The target, a transcriptional regulator or one domain of it: MPEAPPPAPTGDELLKVLSALGNPHRMRIVAALMESRNYVSALARLIGMGRPLLHMHLQRLEAAGLVAGTLEVAEDGKTVKYFDVTPFFYELTPRVVAQAAATITDTTETDRTAGRSAKEEAK

The starting binder, a nanobody: QLQLVESGGGLVQAGGSLRLSCTASGSLREAGWFRQGPGKEREFVASINWIDGIAYYVDSVKGRFTISRDNAKNTLYLQMNSLKSEDTAVYYCAAEFPGVSLGRIHWGKGTRVTVSS

The two are predicted to dock like this:
Amino acid sequence: MPEAPPPAPTGDELLKVLSALGNPHRMRIVAALMESRNYVSALARLIGMGRPLLHMHLQRLEAAGLVAGTLEVAEDGKTVKYFDVTPFFYELTPRVVAQAAATITDTTETDRTAGRSAKEEAK
Amino acid sequence: QLQLVESGGGLVQAGGSLRLSCTASGSLREAGWFRQGPGKEREFVASINWIDGIAYYVDSVKGRFTISRDNAKNTLYLQMNSLKSEDTAVYYCAAEFPGVSLGRIHWGKGTRVTVSS
């Protein structure tokens, strides 16, 4: 049964996704969750990463829609948050990137920086 | 010679504001603030990607804290507004430097924030 393909991402959505995946740790986290969904402390042990740093990476992945956390009751009756990958799919072609770029909204870093600096034009 | 130096901690009344700074010895890839409250484990607070400026926050600080950076000064900031007693902690700057082994995070020594009622 076919599902309708997801709509093409906006430029802001695509940037968020690419930024989330543009880190080797986050790519490895996605790979680990592809093998099985997991809760944070077990995932941290599996990957060899400290829990605070893993929380940071998971938050970035979740905010980009690439993983999702759900609250579940564990065997011992305690509530734990499990993470799993979402069924995300993105085609990356020059055409998709060009179309997405047309929809990029304000650059928030420019609005937050007092005065102008050379770093803003490095893009 | 990779270093992170925090400053700006102190004592502040509930409802008050404080700005933390973290100056790096070089360019960063990703950077963030973490905190450890009394009797608690270290927890994520906020992070920013150094290239695109996209920021992320833990839910408990959204709307109250703002992370930002100044590329010219290699400095990371955390503006903390509407402070609550639960925000009392030692705050750590943490960052990933380009060209270093993947997974290697450098931590600052921390700066203490105490929020009194």
């Amino acid at each position: 049964m076919p599902e309708a393909p997801p709509p093409a991402p906006t430029g802001d959505e695509l940037l968020k996704v690419l930024s989330a995946l543009g880190n080797p740790h986050r790519m490895r986290i996605v790979a680990a969750l592809m093998e099985s969904r997991n809760y944070v402390s077990a995932l941290a042990r599996l990957i060899g990463m400290g829990r605070p740093l893993l929380h940071m990476h998971l938050q970035r992945l979740e905010a980009a829609g690439l993983v999702a956390g759900t609250l579940e009751v564990a065997e011992d009756g305690k509530t734990v948050k499990y993470f799993d990958v979402t069924p995300f799919f993105y085609e990356l072609t020059p055409r998709v990137v060009a179309q997405a770029a047309a929809t990029i909204t304000d650059t928030t870093e420019t609005d937050r920086t007092a005065g102008r600096s050379a770093k803003e034009e490095a893009k | 010679q990779l270093q992170l130096v925090e400053s700006g901690g102190g004592l502040v009344q509930a409802g008050g504001s404080l700005r933390l700074s973290c100056t790096a010895s070089g360019s960063l890839r990703e950077a963030g603030w973490f905190r450890q409250g009394p009797g608690k484990e270290r927890e994520f607070v906020a992070s920013i990607n150094w290239i695109d400026g996209i920021a992320y926050y833990v839910d408990s600080v959204k709307g109250r804290f703002t992370i930002s950076r100044d590329n010219a000064k290699n400095t990371l900031y955390l503006q903390m507004n509407s402070l609550k007693s639960e925000d009392t902690a030692v705050y750590y700057c943490a960052a990933e430097f380009p060209g270093v082994s993947l997974g290697r995070i450098h931590w600052g020594k921390g700066t203490r924030v105490t929020v009194s009622s």

The site lay mostly on target helices, in stretches from Leu15 to Arg26 and from Arg51 to Ala63, with Asn23 in a loop. It mixed basic side chains with nonpolar and neutral polar ones. Residues are numbered sequentially along each chain, not by an antibody scheme.

All structures here were predicted, and all outcomes were computed from their interfaces rather than measured. Each candidate was made from, and compared with, the parent sequence, meaning the best design so far. The starting nanobody could not be placed reliably on the target.

## Candidate 1: around CDR2

I48V/D52S made binding less likely in the model. The swaps shortened a nonpolar side chain and removed a negative charge, but neither version had a trustworthy placement from which to read a cause.

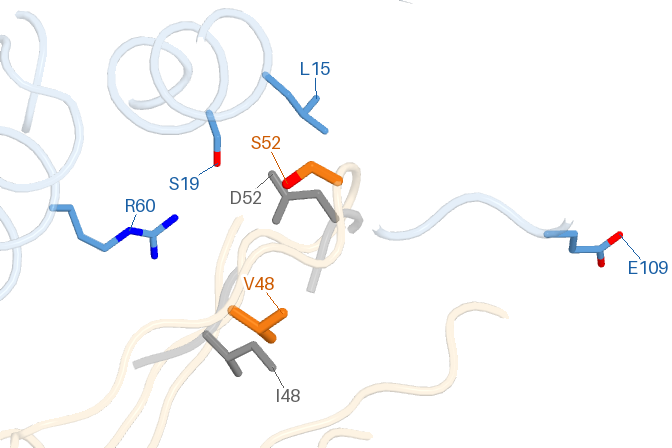
D52S and I48V near target Leu15, Ser19 and Arg60, with old side chains gray, new ones orange and target residues blue. In every panel, a dashed line is a polar contact in that particular model; a bond that most other predictions lack is treated as absent in the text.

## Candidate 2: two glutamines

A55Q/E96Q was also predicted less likely to bind. It enlarged a side chain at the end of CDR2 and neutralized one in CDR3. The binder's position remained uncertain, and the starting sequence stayed the parent.

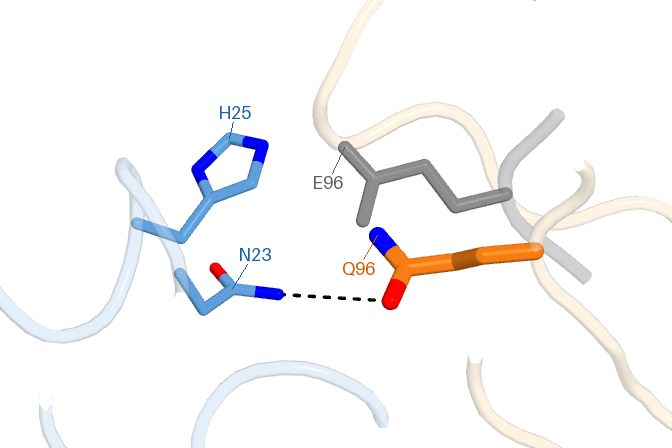
E96Q beside target Asn23 and His25.

## Candidate 3: CDR2 and CDR3

With N49D/I105F, the model found binding far more likely, and this became the parent sequence. The nanobody now had a defined pose. Its Asp49 hydrogen-bonded to target Ser19 and lay against target Arg60, forming a salt bridge, while its Phe105 rested on target Leu53 and Met56. A carboxylate suits an arginine and an aromatic ring suits a nonpolar patch, so either swap, or both, could have driven the gain.

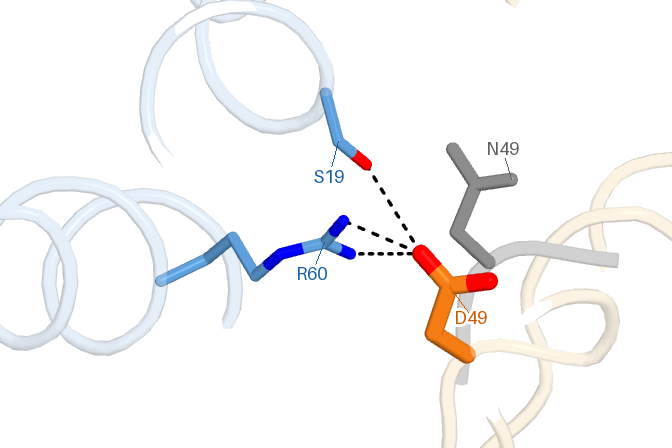
N49D with target Ser19 and Arg60.

## Candidate 4: tyrosines in CDR1

R29Y/E30Y left the design far less likely to bind, by the model. Binder Arg29 had only grazed target Gly22, but binder Glu30 had formed salt bridges with target Arg26 and Arg60. With the tyrosines, no reliable pose remained. Losing the acid was a plausible cause, although neither swap was tested alone.

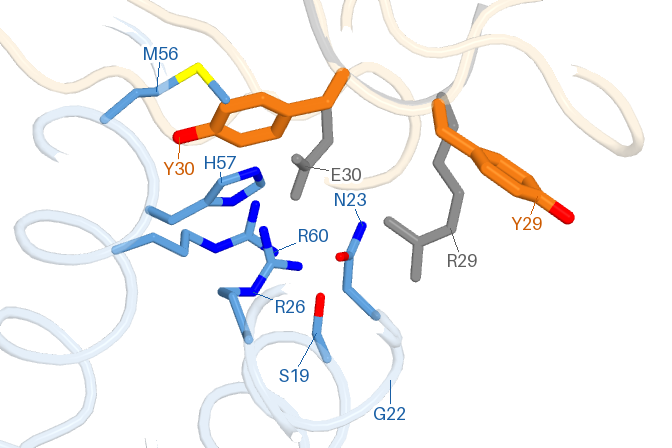
E30Y and R29Y laid onto the parent's pose, near target Gly22, Arg26 and Arg60.

## Candidate 5: along CDR3

E96M/S101P/R104D raised the predicted likelihood of binding and was carried forward. Where binder Arg104 had only brushed target His25, Asp104 hydrogen-bonded to it. Binder Met96 gave up the glutamate's hydrogen bond to target Asn23, and position 101 had no stable contact before or after. Elsewhere, binder Ile51 settled against target Ser19, and binder Glu30 gained packing against target Arg60 as binder Tyr56 lost it. An acid probably suited this basic site better than arginine, but the gain belonged to the swaps as a set.

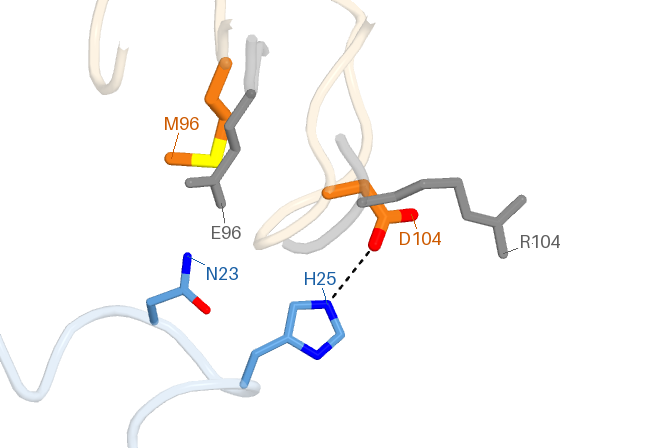
R104D and E96M with target Asn23 and His25.

## Candidate 6: position 102

L102R left the modelled chance of binding about the same and was not kept. The binder exchanged leucine's packing against target Pro24 for a hydrogen bond from the Arg102 backbone to target His25. Binder Tyr56 returned to target Arg60, while binder Glu30 and Ile51 lost their recent packing. These changes may have cancelled out.

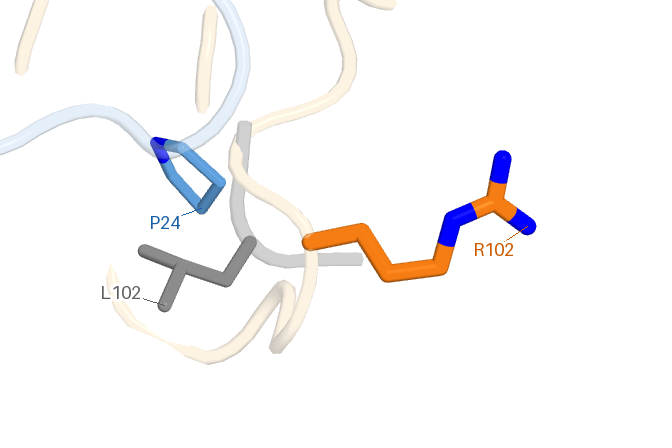
L102R next to target Pro24.

## Candidate 7: positions 51, 54 and 96

The model rated I51S/I54S/M96E less likely to bind. Binder Ile51 had lain against target Leu15 and Ser19, and binder Ile54 had skimmed target Lys16; neither serine held a contact. Binder Glu96 scarcely reached target Asn23. The pose also moved, and the losses included binder Asp104's hydrogen bond to target His25 and binder Phe105's packing against target His57. No single swap could be blamed.

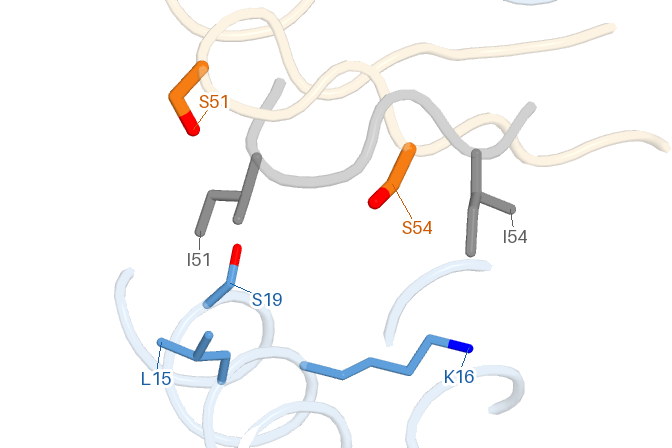
I51S and I54S near target Leu15, Lys16 and Ser19.

## Candidate 8: the middle of CDR3

G99S/V100S/L102R was computed to be more likely to bind and became the parent sequence. The contact changes matched those of L102R alone, including the backbone hydrogen bond to target His25. Since that swap had been neutral, the gain apparently needed at least one serine. Neither serine engaged the target steadily, so an effect on loop shape was possible, but the contacts did not explain it.

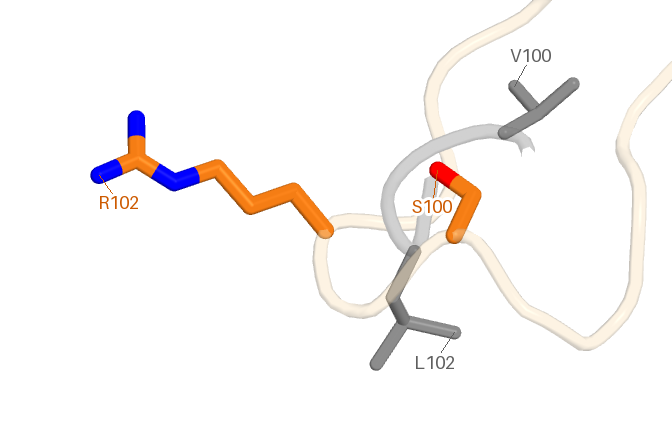
L102R and V100S, with the old binder laid onto the new pose.

## Candidate 9: positions 50, 96 and 98

Predicted binding was about as likely with W50F/M96E/P98Y as without, so the parent stayed. Binder positions 50 and 98 had no lasting contact in either version, and position 96 still grazed target Asn23. CDR3 traded contacts, perhaps evenly: its Arg102 and Asp104 lost their hydrogen bonds to target His25, and its Gly103 backbone took over. Binder Arg102 instead met target Pro24 and the backbone of target Gly22.

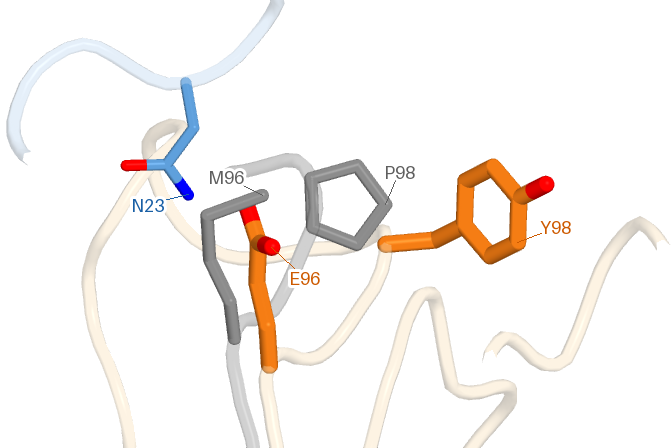
M96E and P98Y, shown with target Asn23.

## Candidate 10: position 51

I51S made little difference to the predicted likelihood of binding and was not adopted. In this parent, binder Ile51 had no stable hold on the target, and serine gained none.

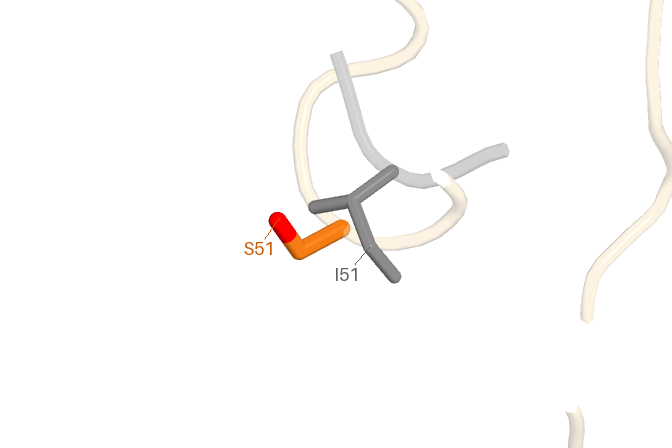
The I51S swap in close-up.

## Candidate 11: position 52

After D52G, binding was less likely by the model. Neither residue contacted the target consistently, yet the pose shifted. Glycine's flexibility may have loosened CDR2, though the contacts offered no direct explanation.

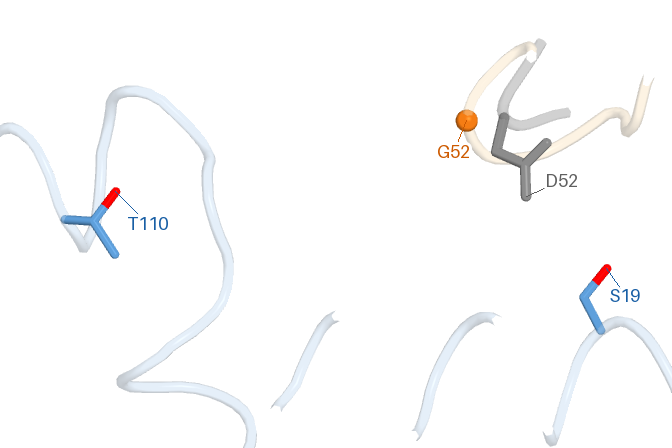
D52G with target Ser19 and Thr110.

## Candidate 12: tryptophan at 56

Y56W lowered the computed chance of binding. Just beyond CDR2, tryptophan rested against target Arg60 and Ala63, as tyrosine had. The larger ring found no new partner and may have fitted the space less well.

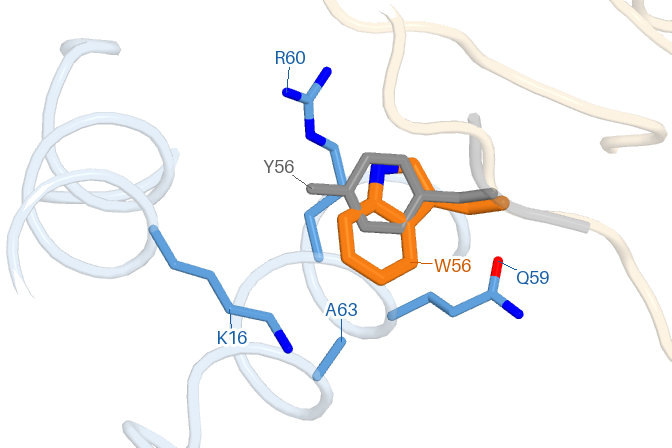
Y56W among target Lys16, Gln59, Arg60 and Ala63.

## Candidate 13: neighbours in CDR2

I51S/D52G came out less likely to bind in the model. Neither position held a target contact before or after, but the pose moved and binder Phe105 lost its packing against target His57. The earlier single swaps pointed to D52G as the probable cause.

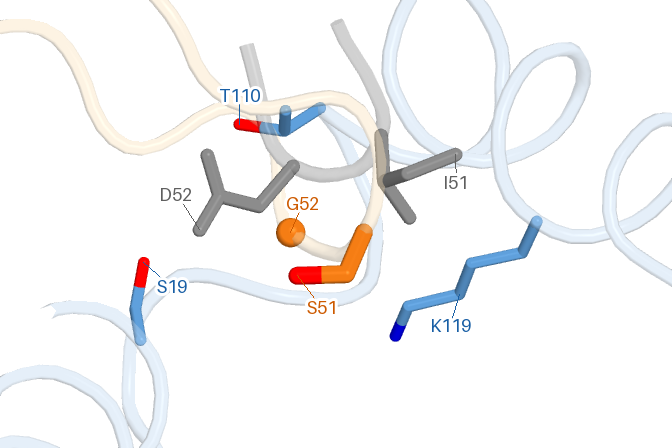
D52G and I51S with target Ser19, Thr110 and Lys119.

## Candidate 14: positions 51 and 98

By the model, I51S/P98Y was about as likely to bind as the parent sequence, which was retained. Neither the old nor the new residues engaged the target steadily, consistent with some tolerance at these positions.

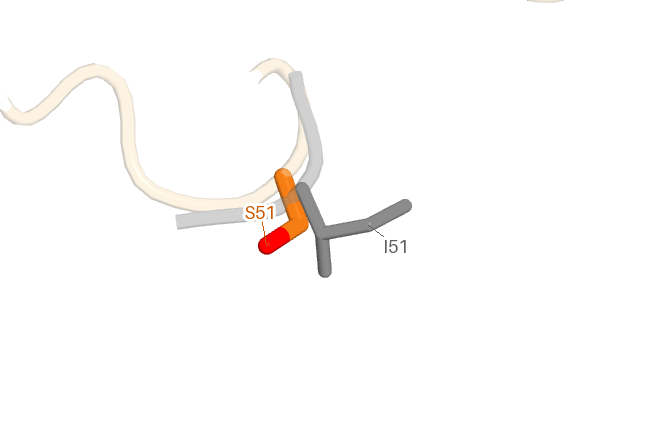
A close view of I51S.

## Candidate 15: positions 50 and 96

W50F/M96E made predicted binding far less likely. Binder Glu96 hydrogen-bonded to target Asn23 and His57 and lay against target His25, while binder position 50 still lacked a stable contact. However, the pose shifted and framework contacts broke: binder Phe34 left target Leu53 and Met56, and binder Glu41 lost its salt bridge to target Arg51. The new contacts apparently did not repay those losses. The same pair had been neutral alongside P98Y, so its effect depended on the surrounding sequence.

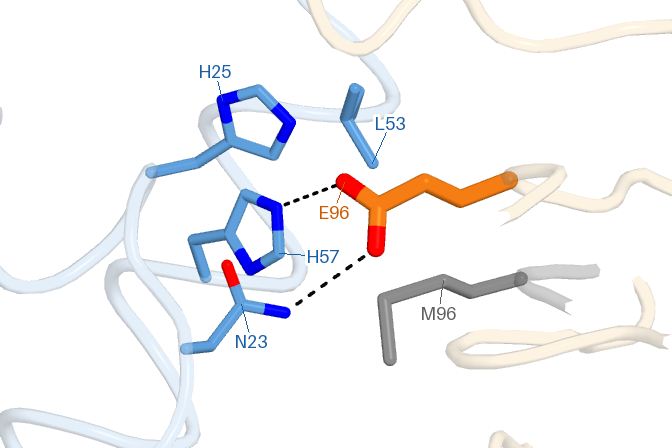
M96E among target Asn23, His25, Leu53 and His57.

## Candidate 16: positions 54, 96 and 104

The model judged I54S/M96E/D104N less likely to bind. Binder Asn104 only brushed target His25, where aspartate had made a hydrogen bond, and contacts at binder positions 54 and 96 were unchanged. Asparagine has nearly aspartate's shape without its charge, so the charge may have mattered. Still, the swap was not isolated, and candidate 9 had lost the same bond in a similar CDR3 rearrangement without penalty.

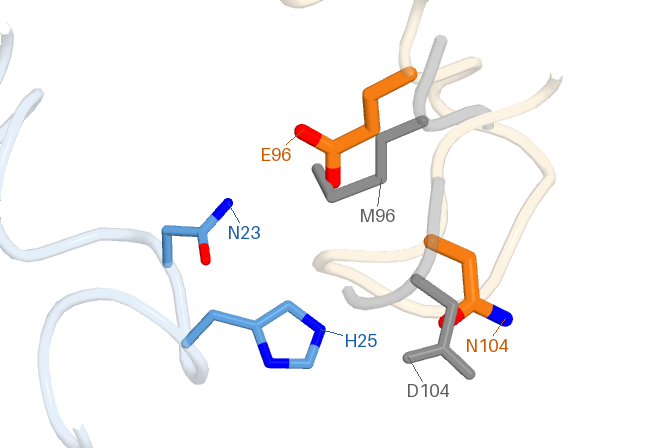
D104N and M96E beside target Asn23 and His25.

## Candidate 17: leucine at 56

Y56L made the design more likely to bind in the model, and it became the parent sequence. Leucine kept the packing against target Arg60 and Ala63 and added target Gln59. Binder Ser47 gained a hydrogen bond to target Arg60, and binder Ile51 returned to target Ser19. There were apparent costs: binder Glu30 and Asp49 lost their salt bridges to target Arg60, and binder Arg29 approached the similarly charged target Arg26. With leucine ahead of tyrosine and tryptophan behind, this spot seemed to prefer a compact nonpolar side chain.

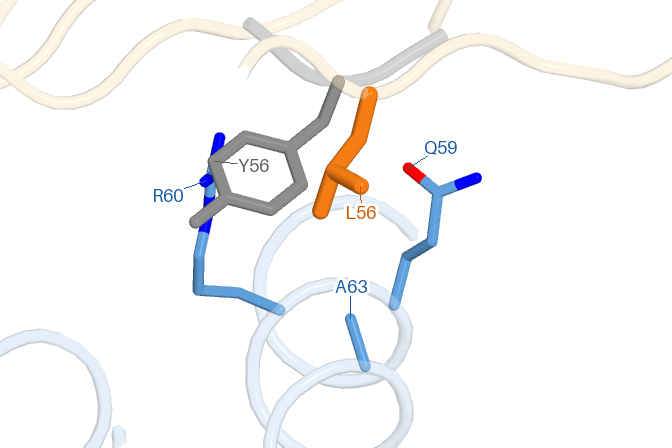
Y56L with target Gln59, Arg60 and Ala63.

## Candidate 18: tyrosine at 52

With D52Y, the predicted likelihood of binding fell. Binder Asp52 had lightly touched target Leu15, Lys16, Ser19 and Arg60. Tyrosine settled against target Leu15, while binder Ile51 lost target Ser19. As glycine had also fared worse here, a small acid may have suited the loop or its basic surroundings.

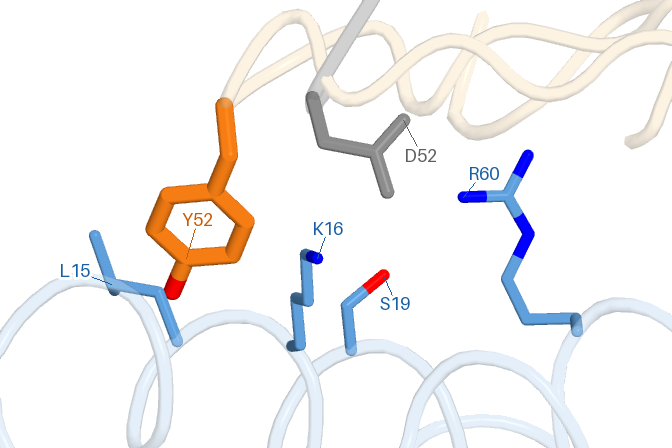
D52Y near target Leu15, Lys16, Ser19 and Arg60.

## Candidate 19: CDR1 and CDR3

R29Q/M96H/D104L was less likely to bind, according to the model. Binder Gln29 removed the positive charge near target Arg26, binder Glu30 regained its salt bridge to target Arg60, and binder position 96 still skimmed target Asn23. But binder Leu104 could not keep the aspartate's hydrogen bond to target His25, and CDR3's backbone bonds to target His25 and Asn23 disappeared too. Those losses may have outweighed any relief from repulsion.

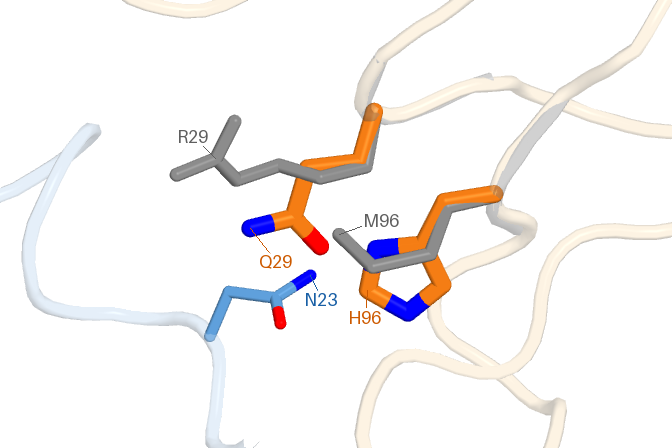
R29Q and M96H with target Asn23, the old binder laid onto the new pose.

## The resulting design

The best design overall was candidate 17: QLQLVESGGGLVQAGGSLRLSCTASGSLREAGWFRQGPGKEREFVASIDWIDGIALYVDSVKGRFTISRDNAKNTLYLQMNSLKSEDTAVYYCAAMFPSSPRGDFHWGKGTRVTVSS

It carried N49D/Y56L/E96M/G99S/V100S/S101P/L102R/R104D/I105F. The model placed it confidently and found it far more likely to bind than the start.

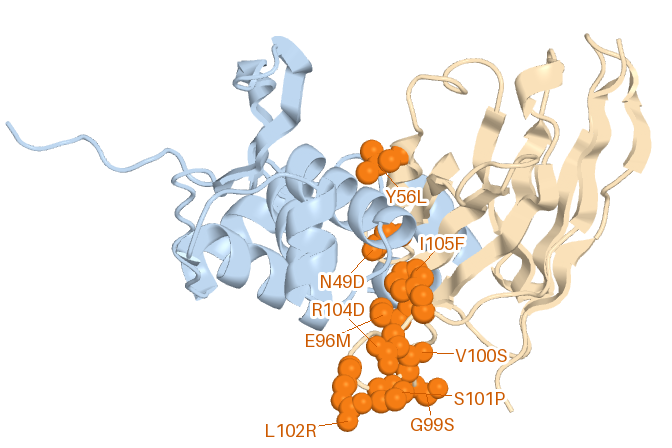
The final complex, with the target pale blue, the binder pale orange and side chains that differ from the start as orange spheres.

The predictions favored nonpolar cover for the target surface from Pro52 to Ala63. The binder supplied aromatic rings at Phe34, Phe44 and Phe105, all meeting target Met56, and a compact Leu56 against target Gln59, Arg60 and Ala63. Binder Ile51 and Ile54 extended the packing to target Ser19 and Lys16, respectively.

Around that patch, the favored designs carried acids: binder Glu30 and Glu41 paired with target Arg26 and Arg51, and binder Asp49 and Asp104 hydrogen-bonded to target Ser19 and His25. Binder Ser47 bonded to target Arg60, and the CDR3 backbone to target Asn23 and His25.

Single swaps in the binder argued against tryptophan at 56 and glycine or tyrosine at 52. Combined swaps suggested, less directly, keeping the acids at 30 and 104, and avoiding changes that win local hydrogen bonds at the expense of framework contacts.